Q: What chemical problem does this site pose for a binder?

A: The target, a KTSC domain-containing protein from Sphingomonadales, offers a strand with backbone groups available for hydrogen bonding. Around it, greasy side chains sit close to charges of both signs, so a binder must pair with the backbone while suiting very mixed neighbors.

Q: The binder is a nanobody, and both chains are numbered sequentially. How does it engage the site at the start?

The target sequence is: MPQAGLTMLGENFVSSAIASGRYHLASCRMSLMFTSGRSFDFCHVPLRIWEGLCAAPSKGRYYNQFIRDKFNCR

The starting nanobody is: DVQLVESGGGLVNPGGSLRLSCAASGRTFSDLTIGWFRQAPGKEREFVVAISGRGSTADAVSLEGRFTISRDNAKNTVYLQINSLRPEDTAVYYCASVELKRIKPVYTEGTFDYWGQGTLVTVSS

The predicted pose of the binder on its target:
């Protein structure tokens, strides 16, 4: 049965800092690939944070303000 | 109106790969979200993946990332790369379109306005 929690969202960004991201709706997990080629995982990420990243004029600034060091996986 | 033509289906061995194509015409391609659904024998049509005009994607988690969607704006074509094929992937695959510029978190049959005729993928057991 298709439900919101059964969908993985993906975005390719036009950004000098973050190249792409994926967001798992059910688990609230997010993976970001930086333009360096390194990827990082984040946990307990509300959908609004993902949506904000997708809409932000500066992905790097948004990341530093709202994501960096706030959604550690443990 | 939008016309959609799928191609690329066929018989493939387990563990193999296949690329399906969906050629779109009839509206500005960049305005369309294109999705793939599949229907196995005796099952309901289920969402596989979608790509928005801007290139944002959504895919069903149950497919474990084995299905990758891309678009080629020069050819008005969307591609579905299917990797690590399994017998349960055997289905008729349908391309569908709707005029949505941003990806949505949920996709159902009712989301899409126009549908192709389908292409059969058979994974041997």
């Amino acid at each position: 049965m298709p439900q919101a929690g059964l969908t993985m969202l993906g975005e390719n960004f036009v950004s000098s800092a973050i190249a792409s991201g994926r967001y798992h709706l059910a688990s609230c997990r997010m993976s970001l690939m930086f333009t360096s080629g390194r990827s990082f995982d984040f946990c307990h990420v509300p959908l609004r944070i993902w949506e904000g990243l997708c809409a932000a004029p500066s992905k790097g600034r948004y990341y530093n303000q709202f994501i960096r060091d706030k959604f550690n996986c443990r | 109106d939008v016309q959609l033509v799928e191609s690329g289906g066929g018989l493939v061995n387990p563990g193999g790969s296949l690329r399906l194509s969906c050629a779109a015409s009839g509206r500005t391609f960049s305005d369309l979200t294109i999705g793939w659904f599949r229907q196995a024998p005796g099952k309901e049509r289920e969402f596989v993946v979608a790509i928005s005009g801007r290139g944002s994607t959504a895919d069903a988690v149950s497919l474990e990332g084995r299905f990758t969607i891309s678009r080629d704006n020069a050819k008005n074509t969307v591609y579905l790369q299917i990797n690590s094929l399994r017998p349960e992937d055997t289905a008729v695959y349908y391309c569908a379109s709707v005029e949505l510029k941003r990806i949505k978190p949920v996709y159902t049959e009712g989301t899409f306005d126009y549908w192709g005729q389908g292409t059969l993928v058979t994974v041997s057991s």

A: All structures and binding effects here are computed, not measured. The binder's T57 and D59 in CDR2 and framework V61 form backbone hydrogen bonds with the target's G10, M8 and L6, respectively. Binder R54 makes a salt bridge with target E11, S56 hydrogen-bonds to E11, and D59 pairs with target R22. In CDR3, P105 touches target T7 and L25, and V106 rests on target A4. This design is the first reference, and each step is compared with the best design so far.

Q: Do the replacements R54→F, A58→P and D59→E, all in CDR2, make the nanobody a better binder?

A: No, a worse one is predicted. The variant cannot be placed reliably, so its contacts are unknown. Phenylalanine cannot keep the salt bridge to target E11, proline may distort the backbone beside target T7, M8 and L9, and glutamate lengthens the partner of target R22. Any of these could be responsible.

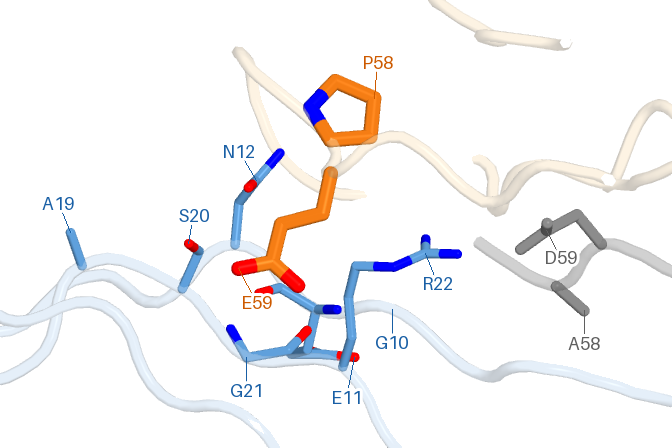
D59→E and A58→P laid onto the reference pose near target G10, E11 and R22, with old side chains gray, new ones orange and target residues blue. Throughout, dashed lines are the polar contacts of just the one model drawn; a bond that most other predictions lack is treated as absent in the text.

Q: Does K104→D in CDR3 impair binding?

A: Yes, predicted binding is impaired. K104 only grazes target L9, and the variant has no dependable placement. Reversing the charge might disturb the loop, but the contacts do not explain the loss.

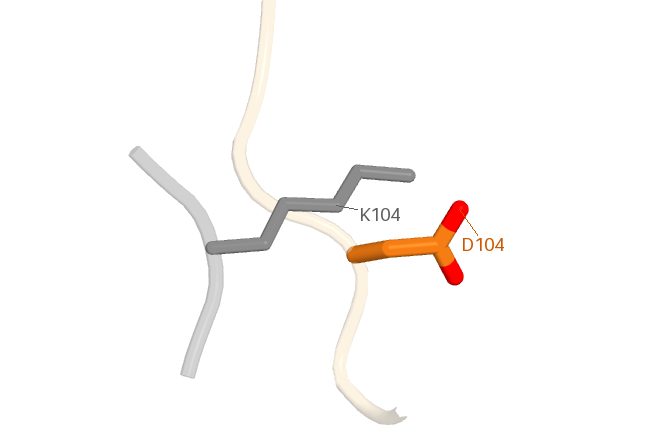
K104→D laid onto the reference pose, with no target residue near enough to be drawn.

Q: Does S56→D make the association less stable?

A: Yes, it is predicted to be less stable. The serine hydrogen-bonds to target E11, while the variant's position is uncertain. Aspartate would bring one negative charge up to another, so repulsion is a likely cause.

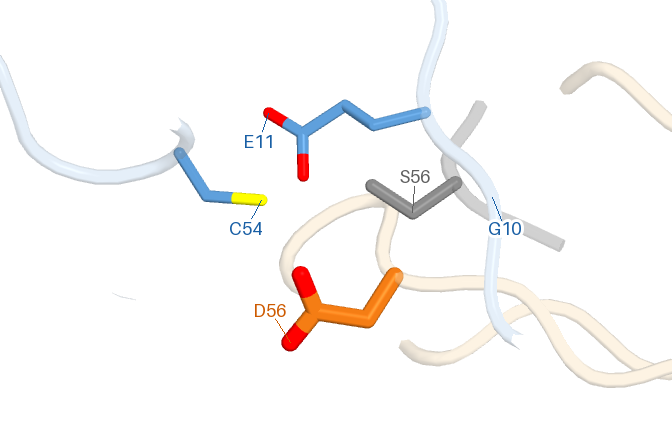
S56→D with target G10, E11 and C54.

Q: Is the binder better with R54→K, D59→N and P105→H together?

A: No, it is expected to be worse, and no clear binding arrangement emerges. Lysine keeps the charge facing target E11 but has less reach, asparagine cannot form a salt bridge with target R22, and histidine puts a polar ring where proline meets target L25. Their effects cannot be separated.

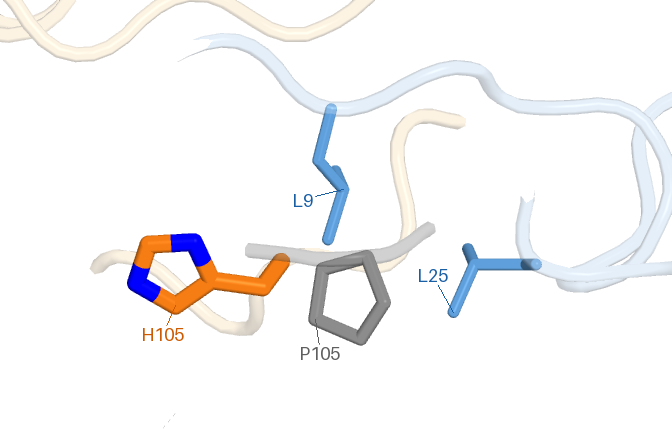
P105→H laid onto the reference pose, beside target L9 and L25.

Q: Does P105→F alone impair binding?

A: No, predicted binding is left about as it is. Like proline, phenylalanine hydrogen-bonds through its backbone to target T7 and lies against L25, and it also reaches target A4, L9 and L47. This hydrophobic patch apparently has room for a ring, but the added contact brings no clear gain, so P105 stays.

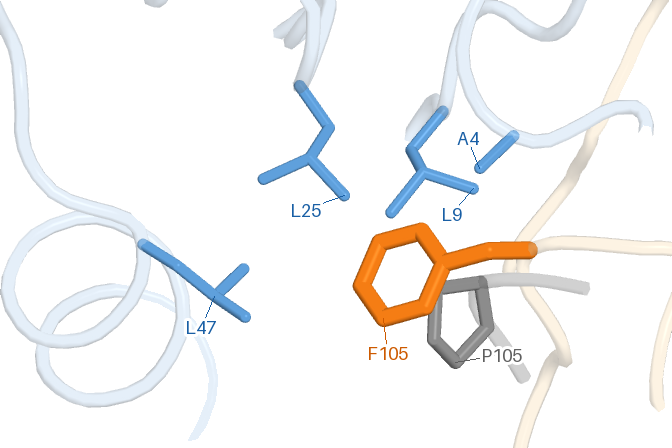
P105→F among target A4, L9, L25 and L47.

Q: Does D59→K destabilize the association?

A: Yes, the computed association is less stable, with no trustworthy geometry. Aspartate forms a salt bridge with target R22. Lysine would set a positive charge against that arginine, which plausibly also unsettles the backbone pairing with target M8.

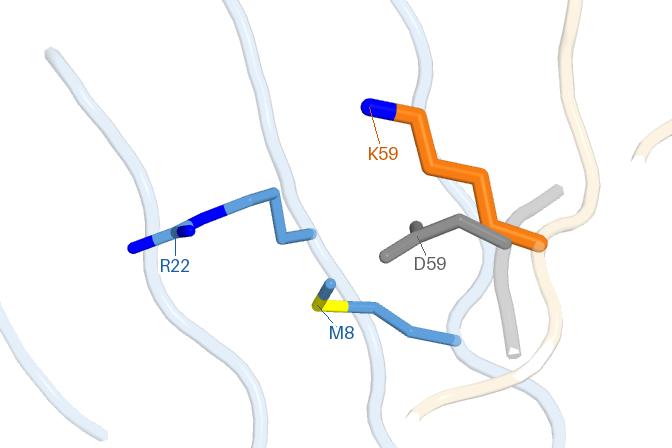
D59→K with target M8 and R22.

Q: Do G55→R, S56→R and D59→S make a better binder?

A: No, the prediction is a worse one, whose contacts cannot be read. G55 has no lasting contact with the target, though its flexibility may help CDR2 turn. The variant also gives up the serine that bonds to target E11 and the acid that pairs with R22, while crowding arginines beside the binder's R54. No single cause stands out.

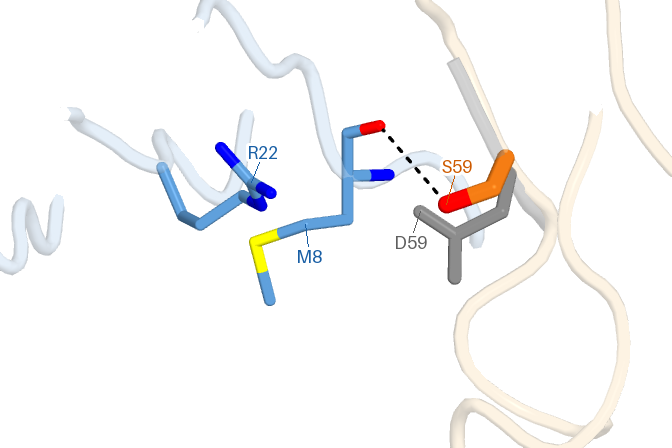
D59→S with target M8 and R22.

Q: Does T57→W weaken binding?

A: No, modelled binding is essentially intact. Tryptophan keeps threonine's backbone hydrogen bond with target G10 and adds packing against G10, E11 and N12. Glycine has no side chain, which probably leaves space for a flat ring, but this ring earns no clear advantage and is not kept.

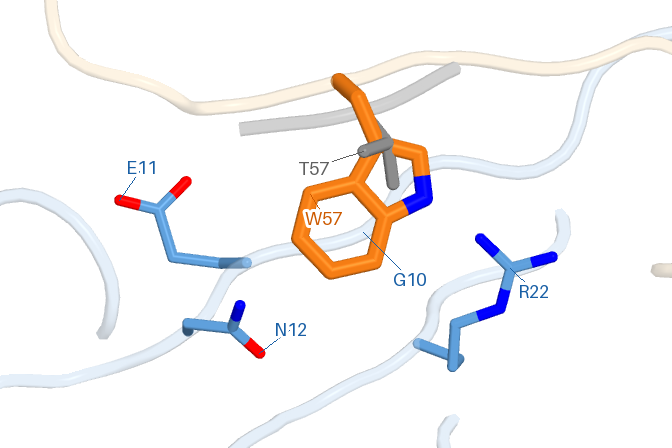
T57→W with target G10, E11, N12 and R22.

Q: Does T57→K make the complex less stable?

A: Yes, lower stability is predicted, and the backbone bond to target G10 can no longer be confirmed. A flexible, positively charged chain may be a poor match for a spot so near target R22.

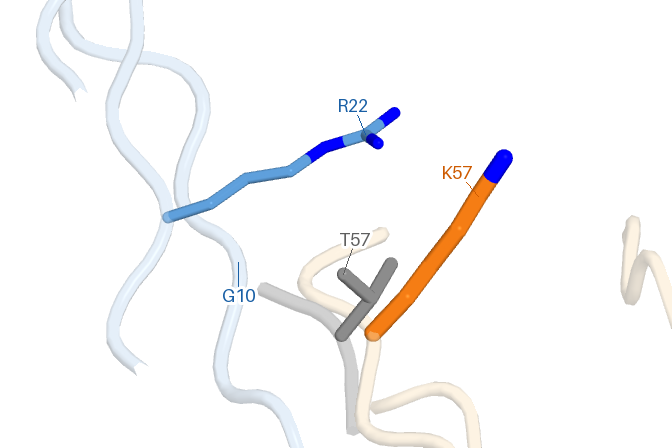
T57→K with target G10 and R22.

Q: Does T57→Y make the nanobody a better binder?

A: Yes, it does in the prediction. Tyrosine retains the backbone bond with target G10, lies against G10, E11 and R22, and hydrogen-bonds to R22. Elsewhere, binder R102 gains a salt bridge with target E51. Since tryptophan brings no gain, the benefit seems to come from tyrosine's particular shape and hydroxyl rather than bulk alone. Y57 enters the reference.

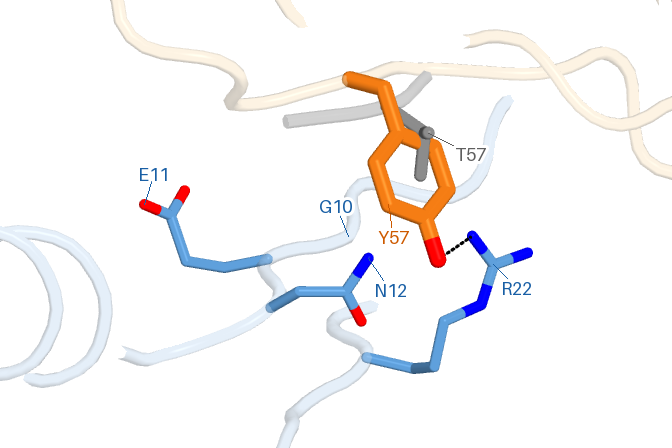
T57→Y with target G10, E11, N12 and R22.

Q: Do Y57→L, R102→I and K104→H impair binding?

A: Yes, predicted binding is severely impaired, and the variant finds no convincing position. Leucine lacks the ring and hydroxyl that meet target G10 and R22, isoleucine cannot pair with target E51, and histidine alters a marginal contact with target L9. The loss belongs to the set as a whole.

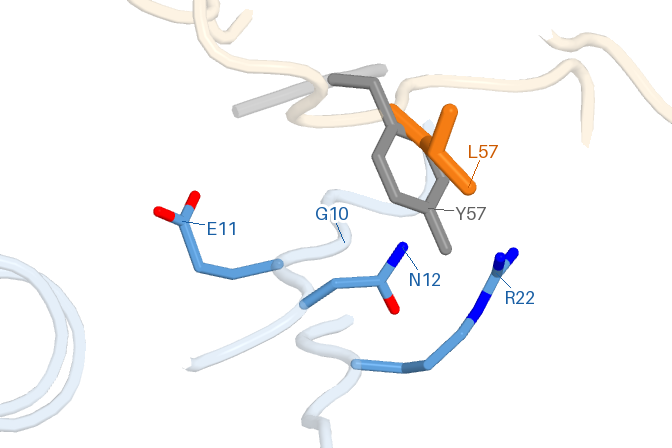
Y57→L with target G10, E11, N12 and R22.

Q: Does Y57→G by itself make the association less stable?

A: Yes, far less stable by prediction, with the placement unresolved. Glycine could still offer a backbone bond to target G10, but it removes all side-chain contact with G10, E11 and R22 and loosens the chain. The backbone bond alone seems insufficient.

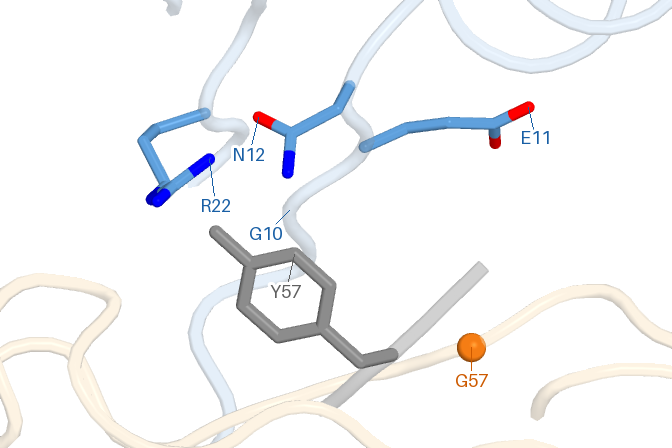
Y57→G with target G10, E11, N12 and R22.

Q: Is the binder better with D59→L?

A: Yes, it is predicted to be better. Leucine gives up the salt bridge with target R22, keeps the backbone bond with M8 and packs against that methionine. Binder Y57 and framework E64 also close in on M8, and V61 meets target H24, while Y57 no longer rests on R22 and the pair between binder R102 and target E51 is lost. Covering the methionine appears to be worth more than those exposed salt bridges. L59 joins Y57 in the reference.

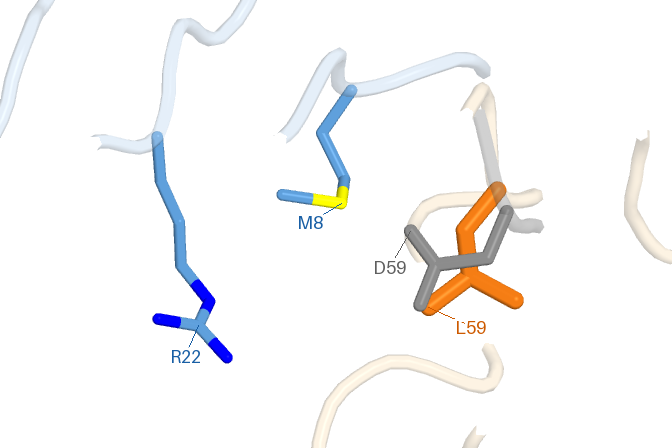
D59→L with target M8 and R22.

Q: Do Y57→L, A58→L and T108→L harm binding?

A: Yes, computed binding suffers greatly, and the new contacts are undetermined. The tyrosine covering target M8 and G10 is gone, and a bulkier residue replaces an alanine that just brushes target T7, M8 and L9. T108 in CDR3 has no regular target contact. Losing the ring is a reasonable suspect, though it is not isolated here.

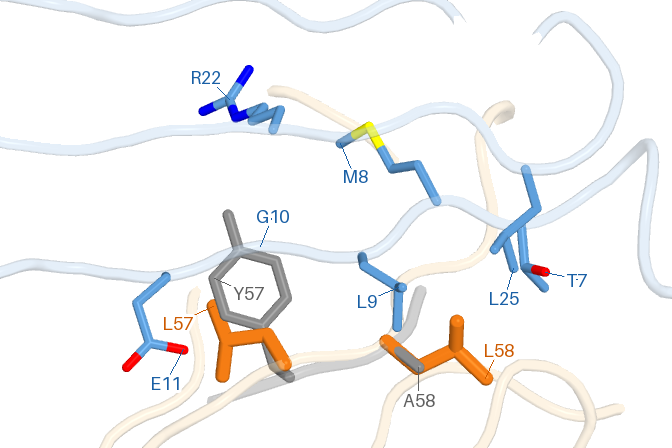
Y57→L and A58→L with target T7 through E11, R22 and L25.

Q: Do S56→Y, P105→L and V106→W make the association less stable?

A: No, it is predicted to become more stable. Where serine hydrogen-bonds to target E11, Y56 nestles against target L9, E11, W50 and C54 and hydrogen-bonds to W50, extending the interface onto a helix. L105 makes a backbone bond to target T7 but lacks proline's contact with L25, and W106 rests on target Q3 instead of P2 and A4. Binder Y57 gains contact with target E11, while V61 loses H24.

Y56 looks the likeliest contributor, since its ring suits that largely hydrophobic patch, but the credit cannot be divided. All three replacements enter the reference.

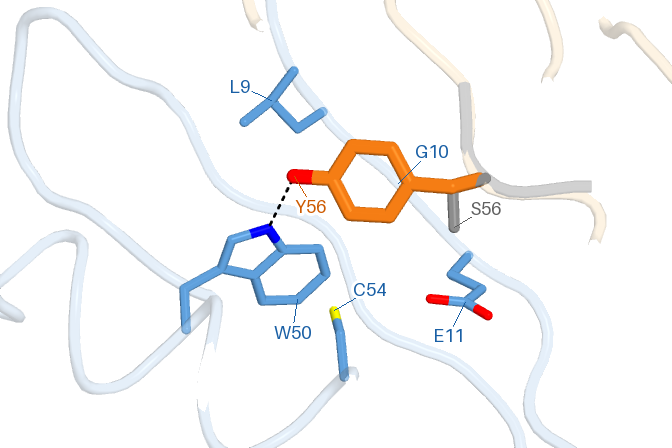
S56→Y with target L9, G10, E11, W50 and C54.

Q: Do Y57→N, L59→Y and L105→K make a better binder?

A: No, a far worse one is expected, with no credible arrangement on the target. Asparagine cannot match the ring's coverage of target M8, G10 and E11. Tyrosine may be too large against M8, and lysine brings a charge near the target's leucines. Each could contribute.

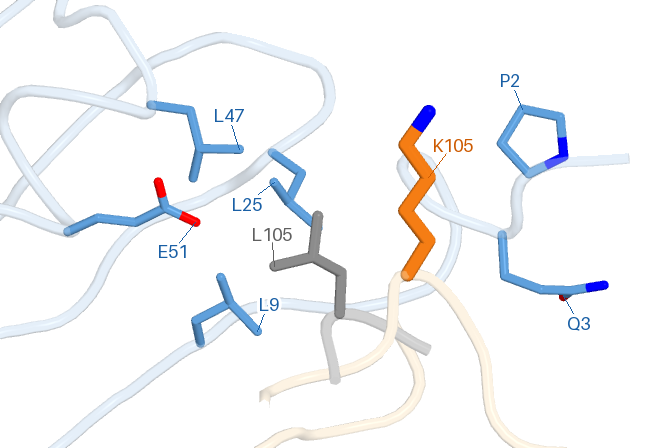
L105→K laid onto the reference pose, near target P2, Q3, L9, L25, L47 and E51.

Q: Does L59→F impair binding?

A: Yes, predicted binding is greatly impaired. Phenylalanine keeps both the backbone bond and the packing with target M8, so the contacts do not account for the drop. A rigid ring may fit this spot less well than branched leucine. L59 stays.

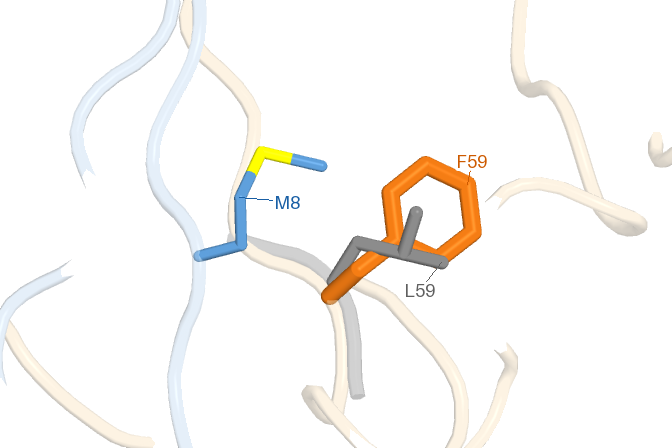
L59→F with target M8.

Q: Which design is best overall?

A: The one carrying S56→Y, T57→Y, D59→L, P105→L and V106→W. It is predicted to bind far better than the start, and its interface is modelled with confidence.

Its sequence is: DVQLVESGGGLVNPGGSLRLSCAASGRTFSDLTIGWFRQAPGKEREFVVAISGRGYYALAVSLEGRFTISRDNAKNTVYLQINSLRPEDTAVYYCASVELKRIKLWYTEGTFDYWGQGTLVTVSS

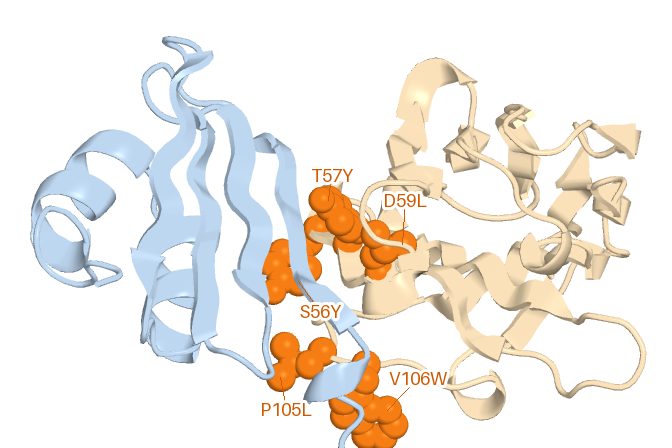
The whole final complex, with the target pale blue, the binder pale orange and side chains that differ from the start as orange spheres.

Q: What does this target want from a binder?

A: The predictions favor backbone pairing from binder positions 57, 59 and 61 to target G10, M8 and L6, supported by well-fitting side chains. Tyrosine is preferred at 57, over target M8, G10 and E11, and leucine at 59, against M8, with V61 packing alongside. At the edges, binder R54 pairs with target E11, and binder E64 pairs with target R22 and hydrogen-bonds to H24.

Tyrosine at 56, reaching target W50, is favored as part of a set with L105 and W106. Position 105 accommodates several nonpolar side chains while bonding through its backbone to target T7.

The predictions argue against aspartate at 56 or 104, lysine at 57 or 59, glycine at 57 and phenylalanine at 59. They favor side chains that fit each spot in shape and charge, since extra bulk or extra contact alone does not ensure a gain.